A phenylalanine on one of the target's helices marks this site, alongside other hydrophobic side chains and several acidic ones. The target is the uncharacterized 14.6 kDa protein in the sodA1 3' region of Leptolyngbya boryana.

Target sequence: MQTLAQMDILVVDDDPDTRDLLRFMLEDEGAIVTVAPNAKEALSLLERELPKLLVSDVAMPEMDGFELIGRVRELPKGETLPAIALTAYAREEDRQAALRSGFNDYLTKPVDPLELIRLVQQYCLAFPPDA

Starting 81-residue minibinder: STVRITVRFEGDDPEQLRQAVEWILTIARRLGLDVEVRVEGDTVTIEVRGLSPRQATAIAAYVRMIARELGLEVRVEVRTD

Predicted starting complex, target first:
Amino acid sequence: MQTLAQMDILVVDDDPDTRDLLRFMLEDEGAIVTVAPNAKEALSLLERELPKLLVSDVAMPEMDGFELIGRVRELPKGETLPAIALTAYAREEDRQAALRSGFNDYLTKPVDPLELIRLVQQYCLAFPPDA
Amino acid sequence: STVRITVRFEGDDPEQLRQAVEWILTIARRLGLDVEVRVEGDTVTIEVRGLSPRQATAIAAYVRMIARELGLEVRVEVRTD
């Protein structure tokens, strides 16, 4: 069953293994996945068209995920774009930092595939694509 | 054609080795793949069979991500059946 059919998802991570894994998992559920290897490319894509969901690594060189989400929240309609942070840190202070930066939720690395799908479904179903 | 992956984790923390195995078993079971696990001291060897090339790319990526995040030594070998 493809529970994410026709959901456009942007994945931002500087690690090619993470990009490959997340694309596979999400496409296996029917999503349309675009990947970006850094925040600059991600912003270029986002300025052209917002996806249904953004999944972004926090720890990226040059522009990190906190700065990226801050820029996204300033885009037209970017204030309400669902966004999930990927972080290596599981502490409560790390969760709070991601949420205060503008992310809606987070996942810890290494990514649990079941938790990834569950969380992505939660945010995509809460904000279905416009008819 | 199908592919097999042989993964060898090495580390001195048995809990991290166990966790790595559990994550790989979870994704392999989700995908309906054949899996064998062998434990030899501080080394765990996992063989996953029946993968498509696309599945093999994803599993290899996940294995490397697990090793990096848990600080485990890893070797991944991919072979066409």

All structures and binding differences here were computed, not measured. Each variant was built on and compared with the best design so far, called the reference.

## Variant 1

In this binder, I24L+I59L+M65I left predicted binding about the same and was not kept. On binder helix 2, I65 still touched target L21 but traded methionine's contacts with P110 and V111 for D17 and T18. Binder positions 24 and 59 had no consistent contact either way.

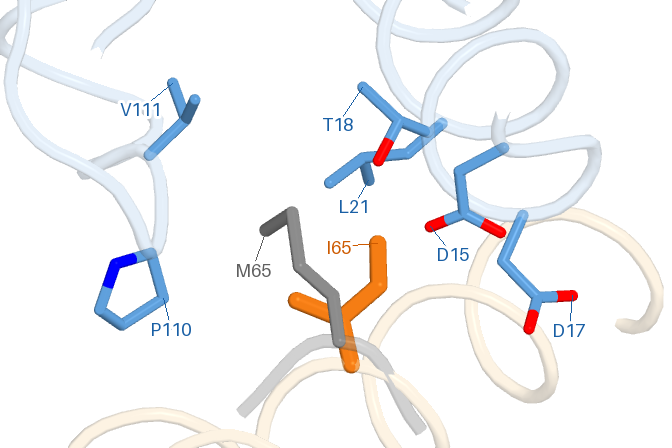
M65I (old side chain gray, new orange) with target D17, T18, L21, P110 and V111 (blue). In every panel, a dashed line is a polar contact in that particular model; the description keeps to bonds found in a majority of the models.

## Variant 2

With Y62F+R68H swapped in, the design ended up a far weaker predicted binder. Phenylalanine lacks the hydroxyl that suited Y62 to hydrogen bonding with the target's V111 backbone, and histidine is a poor substitute in R68's salt bridges to target D15 and D17. Either loss could matter, but the complex could not be modelled reliably.

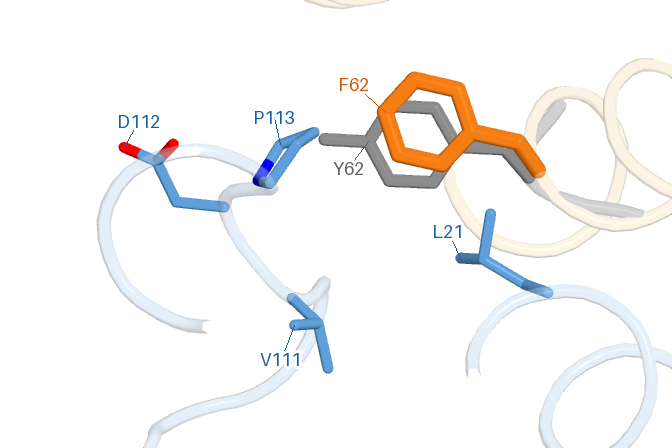
Y62F with target L21, V111 and P113.

## Variant 3

The predicted interface for T26R+M65L+R79E was far better, making this the reference. On binder helix 1, R26 kept threonine's contact with target L114 and added a salt bridge to D112, despite the target's R118 nearby. Binder L65 lay against target D17 and L21, leaving P110 and V111, while E79 on binder strand 4 made no lasting contact. The new charge pair is a plausible cause, though it was not tested alone.

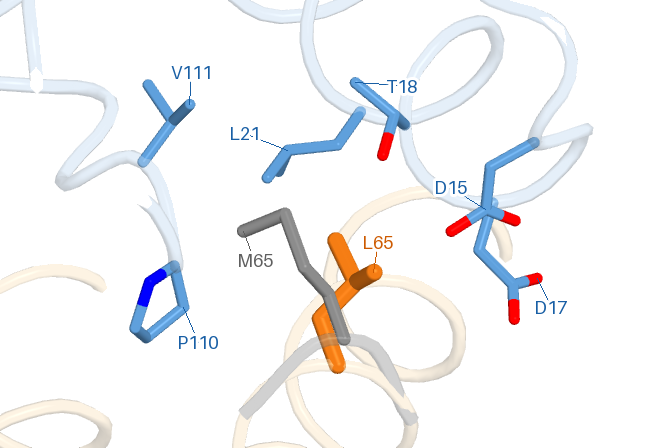
M65L with target D17, L21, P110 and V111.

## Variant 4

Predicted affinity after I27F+L65I stood above the reference's, and both changes were kept. Where binder I27 had touched target M25, the larger ring also reached L21, F24 and P113. Binder I65 added target T18. Broader packing at either position may explain the gain.

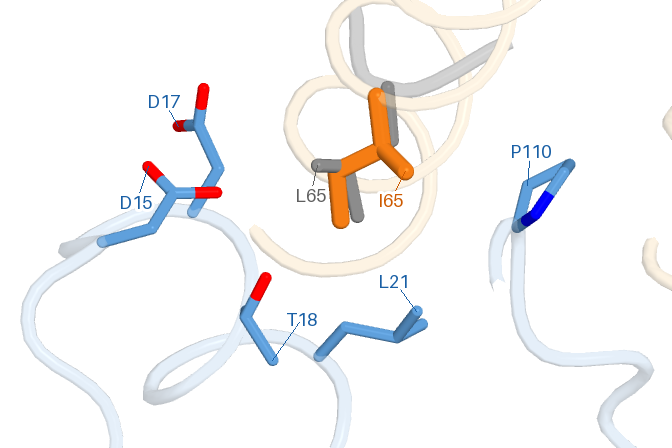
L65I with target D17, T18 and L21.

## Variant 5

In this design, L31V+R54H+Q55F+E69M sharply reduced predicted binding. The binder's shorter V31 lost target F24, and H54 gave up arginine's salt bridge to target E27. Binder F55 stayed on target F24, and M69 added target K109. Binder F27 and Y62 also lost contacts, suggesting a widespread disturbance.

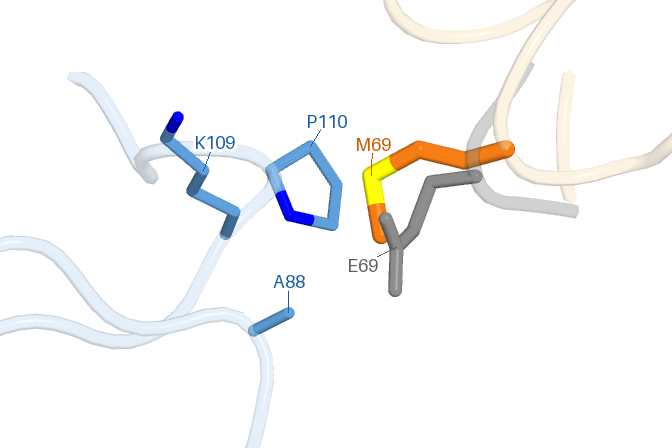
E69M with target K109 and P110.

## Variant 6

Swapping in F27L+T57K+I66V+R68I gave a slightly weaker predicted binder. L27 no longer reached target L21 or F24, and I68 could not pair with target D15 and D17. V66 lost a marginal contact with target P110, while K57, like threonine, rested on target D20. The small penalty suggests that R68's salt bridges were not indispensable here.

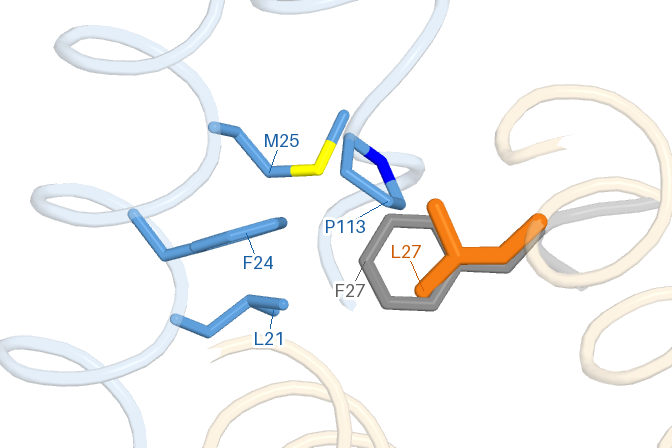
F27L with target L21, F24, M25 and P113.

## Variant 7

The modelled interface for W23F+F27I+T57K+E69Y was better, and it became the reference. Binder F23 and Y69 met target P110 as their predecessors had, and binder I66 now settled against it too. I27 retained only target P113, and K57 merely grazed target D20. Aromatic rings often pack well on proline, so a better fit there may have outweighed those losses.

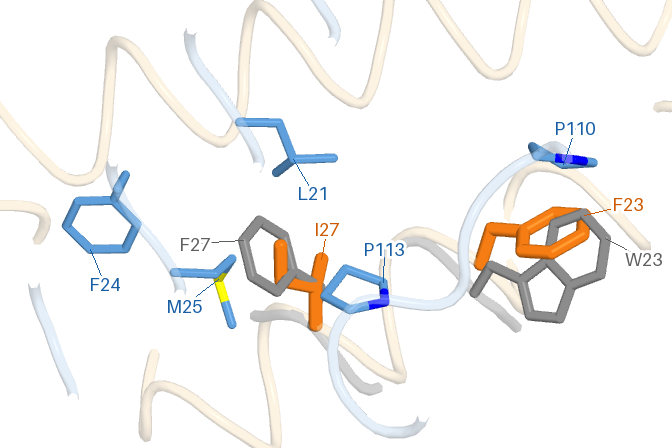
F27I and W23F with target L21, F24, M25, P110 and P113.

## Variant 8

Computed affinity after E22A+F23W+T80E stood roughly level with that of the reference, which stayed. Binder position 23 shifted from target P110 to D112 at no evident cost. Binder positions 22 and 80 remained off the interface.

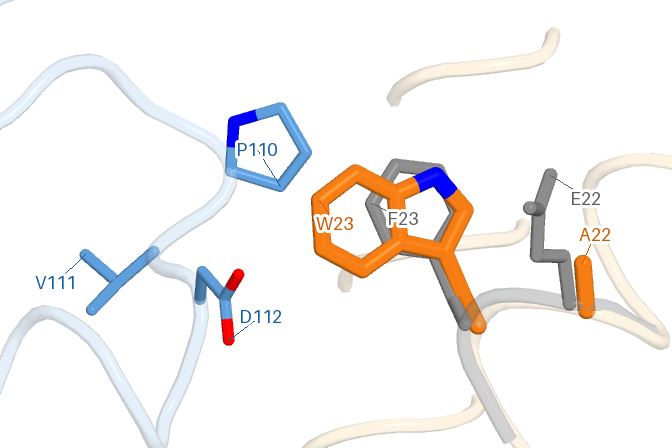
F23W and E22A with target P110, V111 and D112.

## Variant 9

In this binder, R30Y boosted predicted binding and was carried forward. On binder helix 1, arginine had formed a salt bridge with target E29 and touched L114. Tyrosine hydrogen bonded to E29, kept L114 and added target M25 and I117. Its ring probably suited that hydrophobic patch while its hydroxyl satisfied the acidic edge.

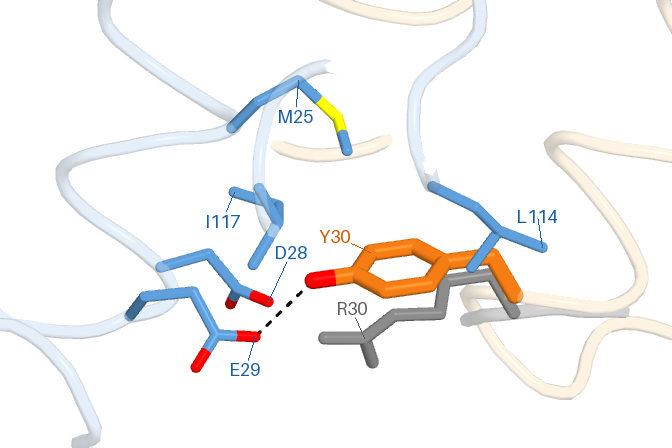
R30Y with target M25, E29, L114 and I117.

## Variant 10

With F23W+Y30R+Q55A swapped in, the design was predicted to bind much like the reference, which stayed. Binder R30 regained its salt bridge but lost target M25 and I117. W23 still touched target P110, and A55 target F24. The contacts do not explain why giving up tyrosine cost so little.

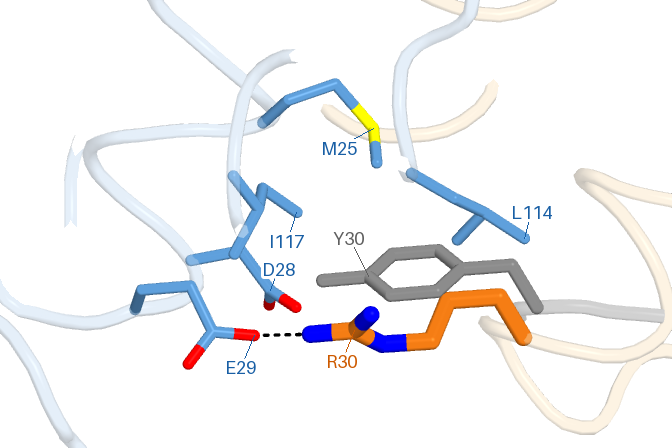
Y30R with target M25, E29, L114 and I117.

## Variant 11

The predicted interface for F23W+A61S was about equal to the reference's, and neither change was kept. Binder S61 added a hydrogen bond to target D17, and W23 touched target D112 as well as P110. Surface hydrogen bonds compete with water, which may explain the lack of benefit.

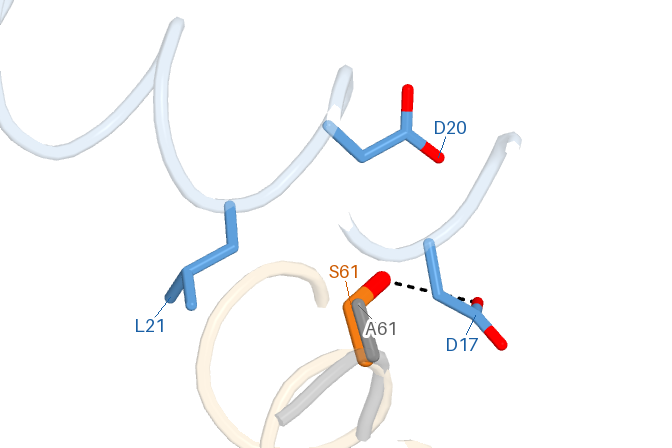
A61S with target D17, D20 and L21.

## Variant 12

Expected affinity after F23W+I24F+Y30R stood slightly below the reference's. Binder W23 stayed on target P110, R30 again lost target M25 and I117, and binder Y62 lost its hydrogen bond. Variant 10 shared those losses, and the binder's new F24 made no regular target contact, so the dip has no clear source.

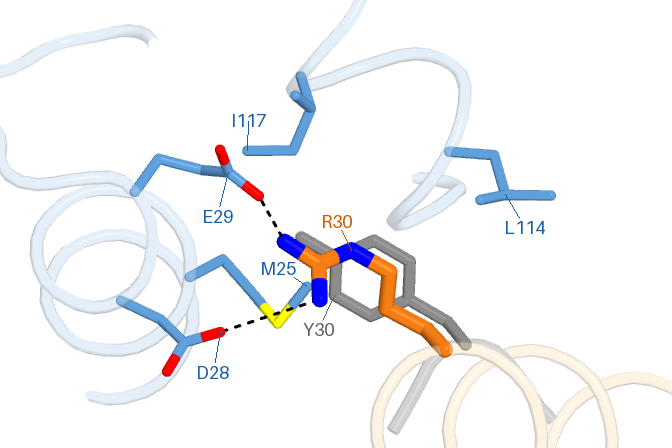
Y30R with target M25, D28, E29 and I117.

## Variant 13

In this design, F23W+Y30R+V63I hardly altered predicted binding, and the reference held. Contacts shifted as in variant 10. Binder position 63 stayed off the interface, where an extra methyl group seemed tolerable.

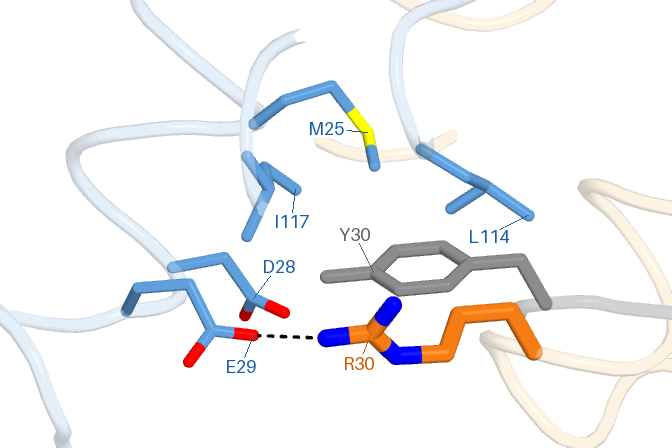
Y30R with target E29, L114 and I117.

## Variant 14

Swapping in F23W+Y30R+I59F produced a far weaker predicted binder. W23 and R30 behaved as in variants 10 and 13, which casts suspicion on I59F. Binder position 59 did not engage the target and had accepted leucine in variant 1, so the bulky ring may have disturbed the binder's own packing.

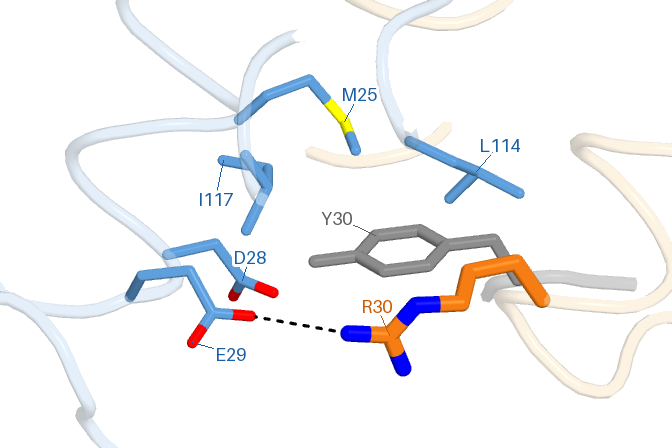
Y30R with target M25, E29 and L114.

## What the predictions favored

The best design was variant 9, with far better predicted binding than the start. It carried W23F+T26R+R30Y+T57K+M65I+E69Y+R79E.

Final sequence: STVRITVRFEGDDPEQLRQAVEFILRIARYLGLDVEVRVEGDTVTIEVRGLSPRQAKAIAAYVRIIARYLGLEVRVEVETD

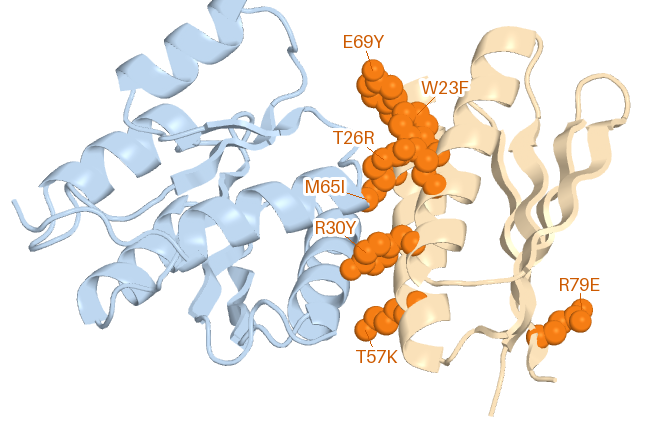
The final complex, with the target pale blue, the binder pale orange and side chains that differ from the start as orange spheres.

On binder helix 1, the predictions favored tyrosine at 30, the only improvement made by a single change, and arginine at 26 opposite target D112. Hydrophobic residues at binder positions 27 and 31 covered target M25 and F24. Across both helices, binder F23, I66 and Y69 gathered around target P110.

On binder helix 2, the favored design kept Y62 hydrogen bonded to the target's V111 backbone and placed the branched I65 against target D17, T18 and L21. Arginines at binder positions 54, 64 and 68 matched the target's acidic E27, D17 and D15.

The predictions argued against phenylalanine at binder position 59, replacing Y62 and R68 together, and shortening L31 while removing R54, though each warning came from combined changes.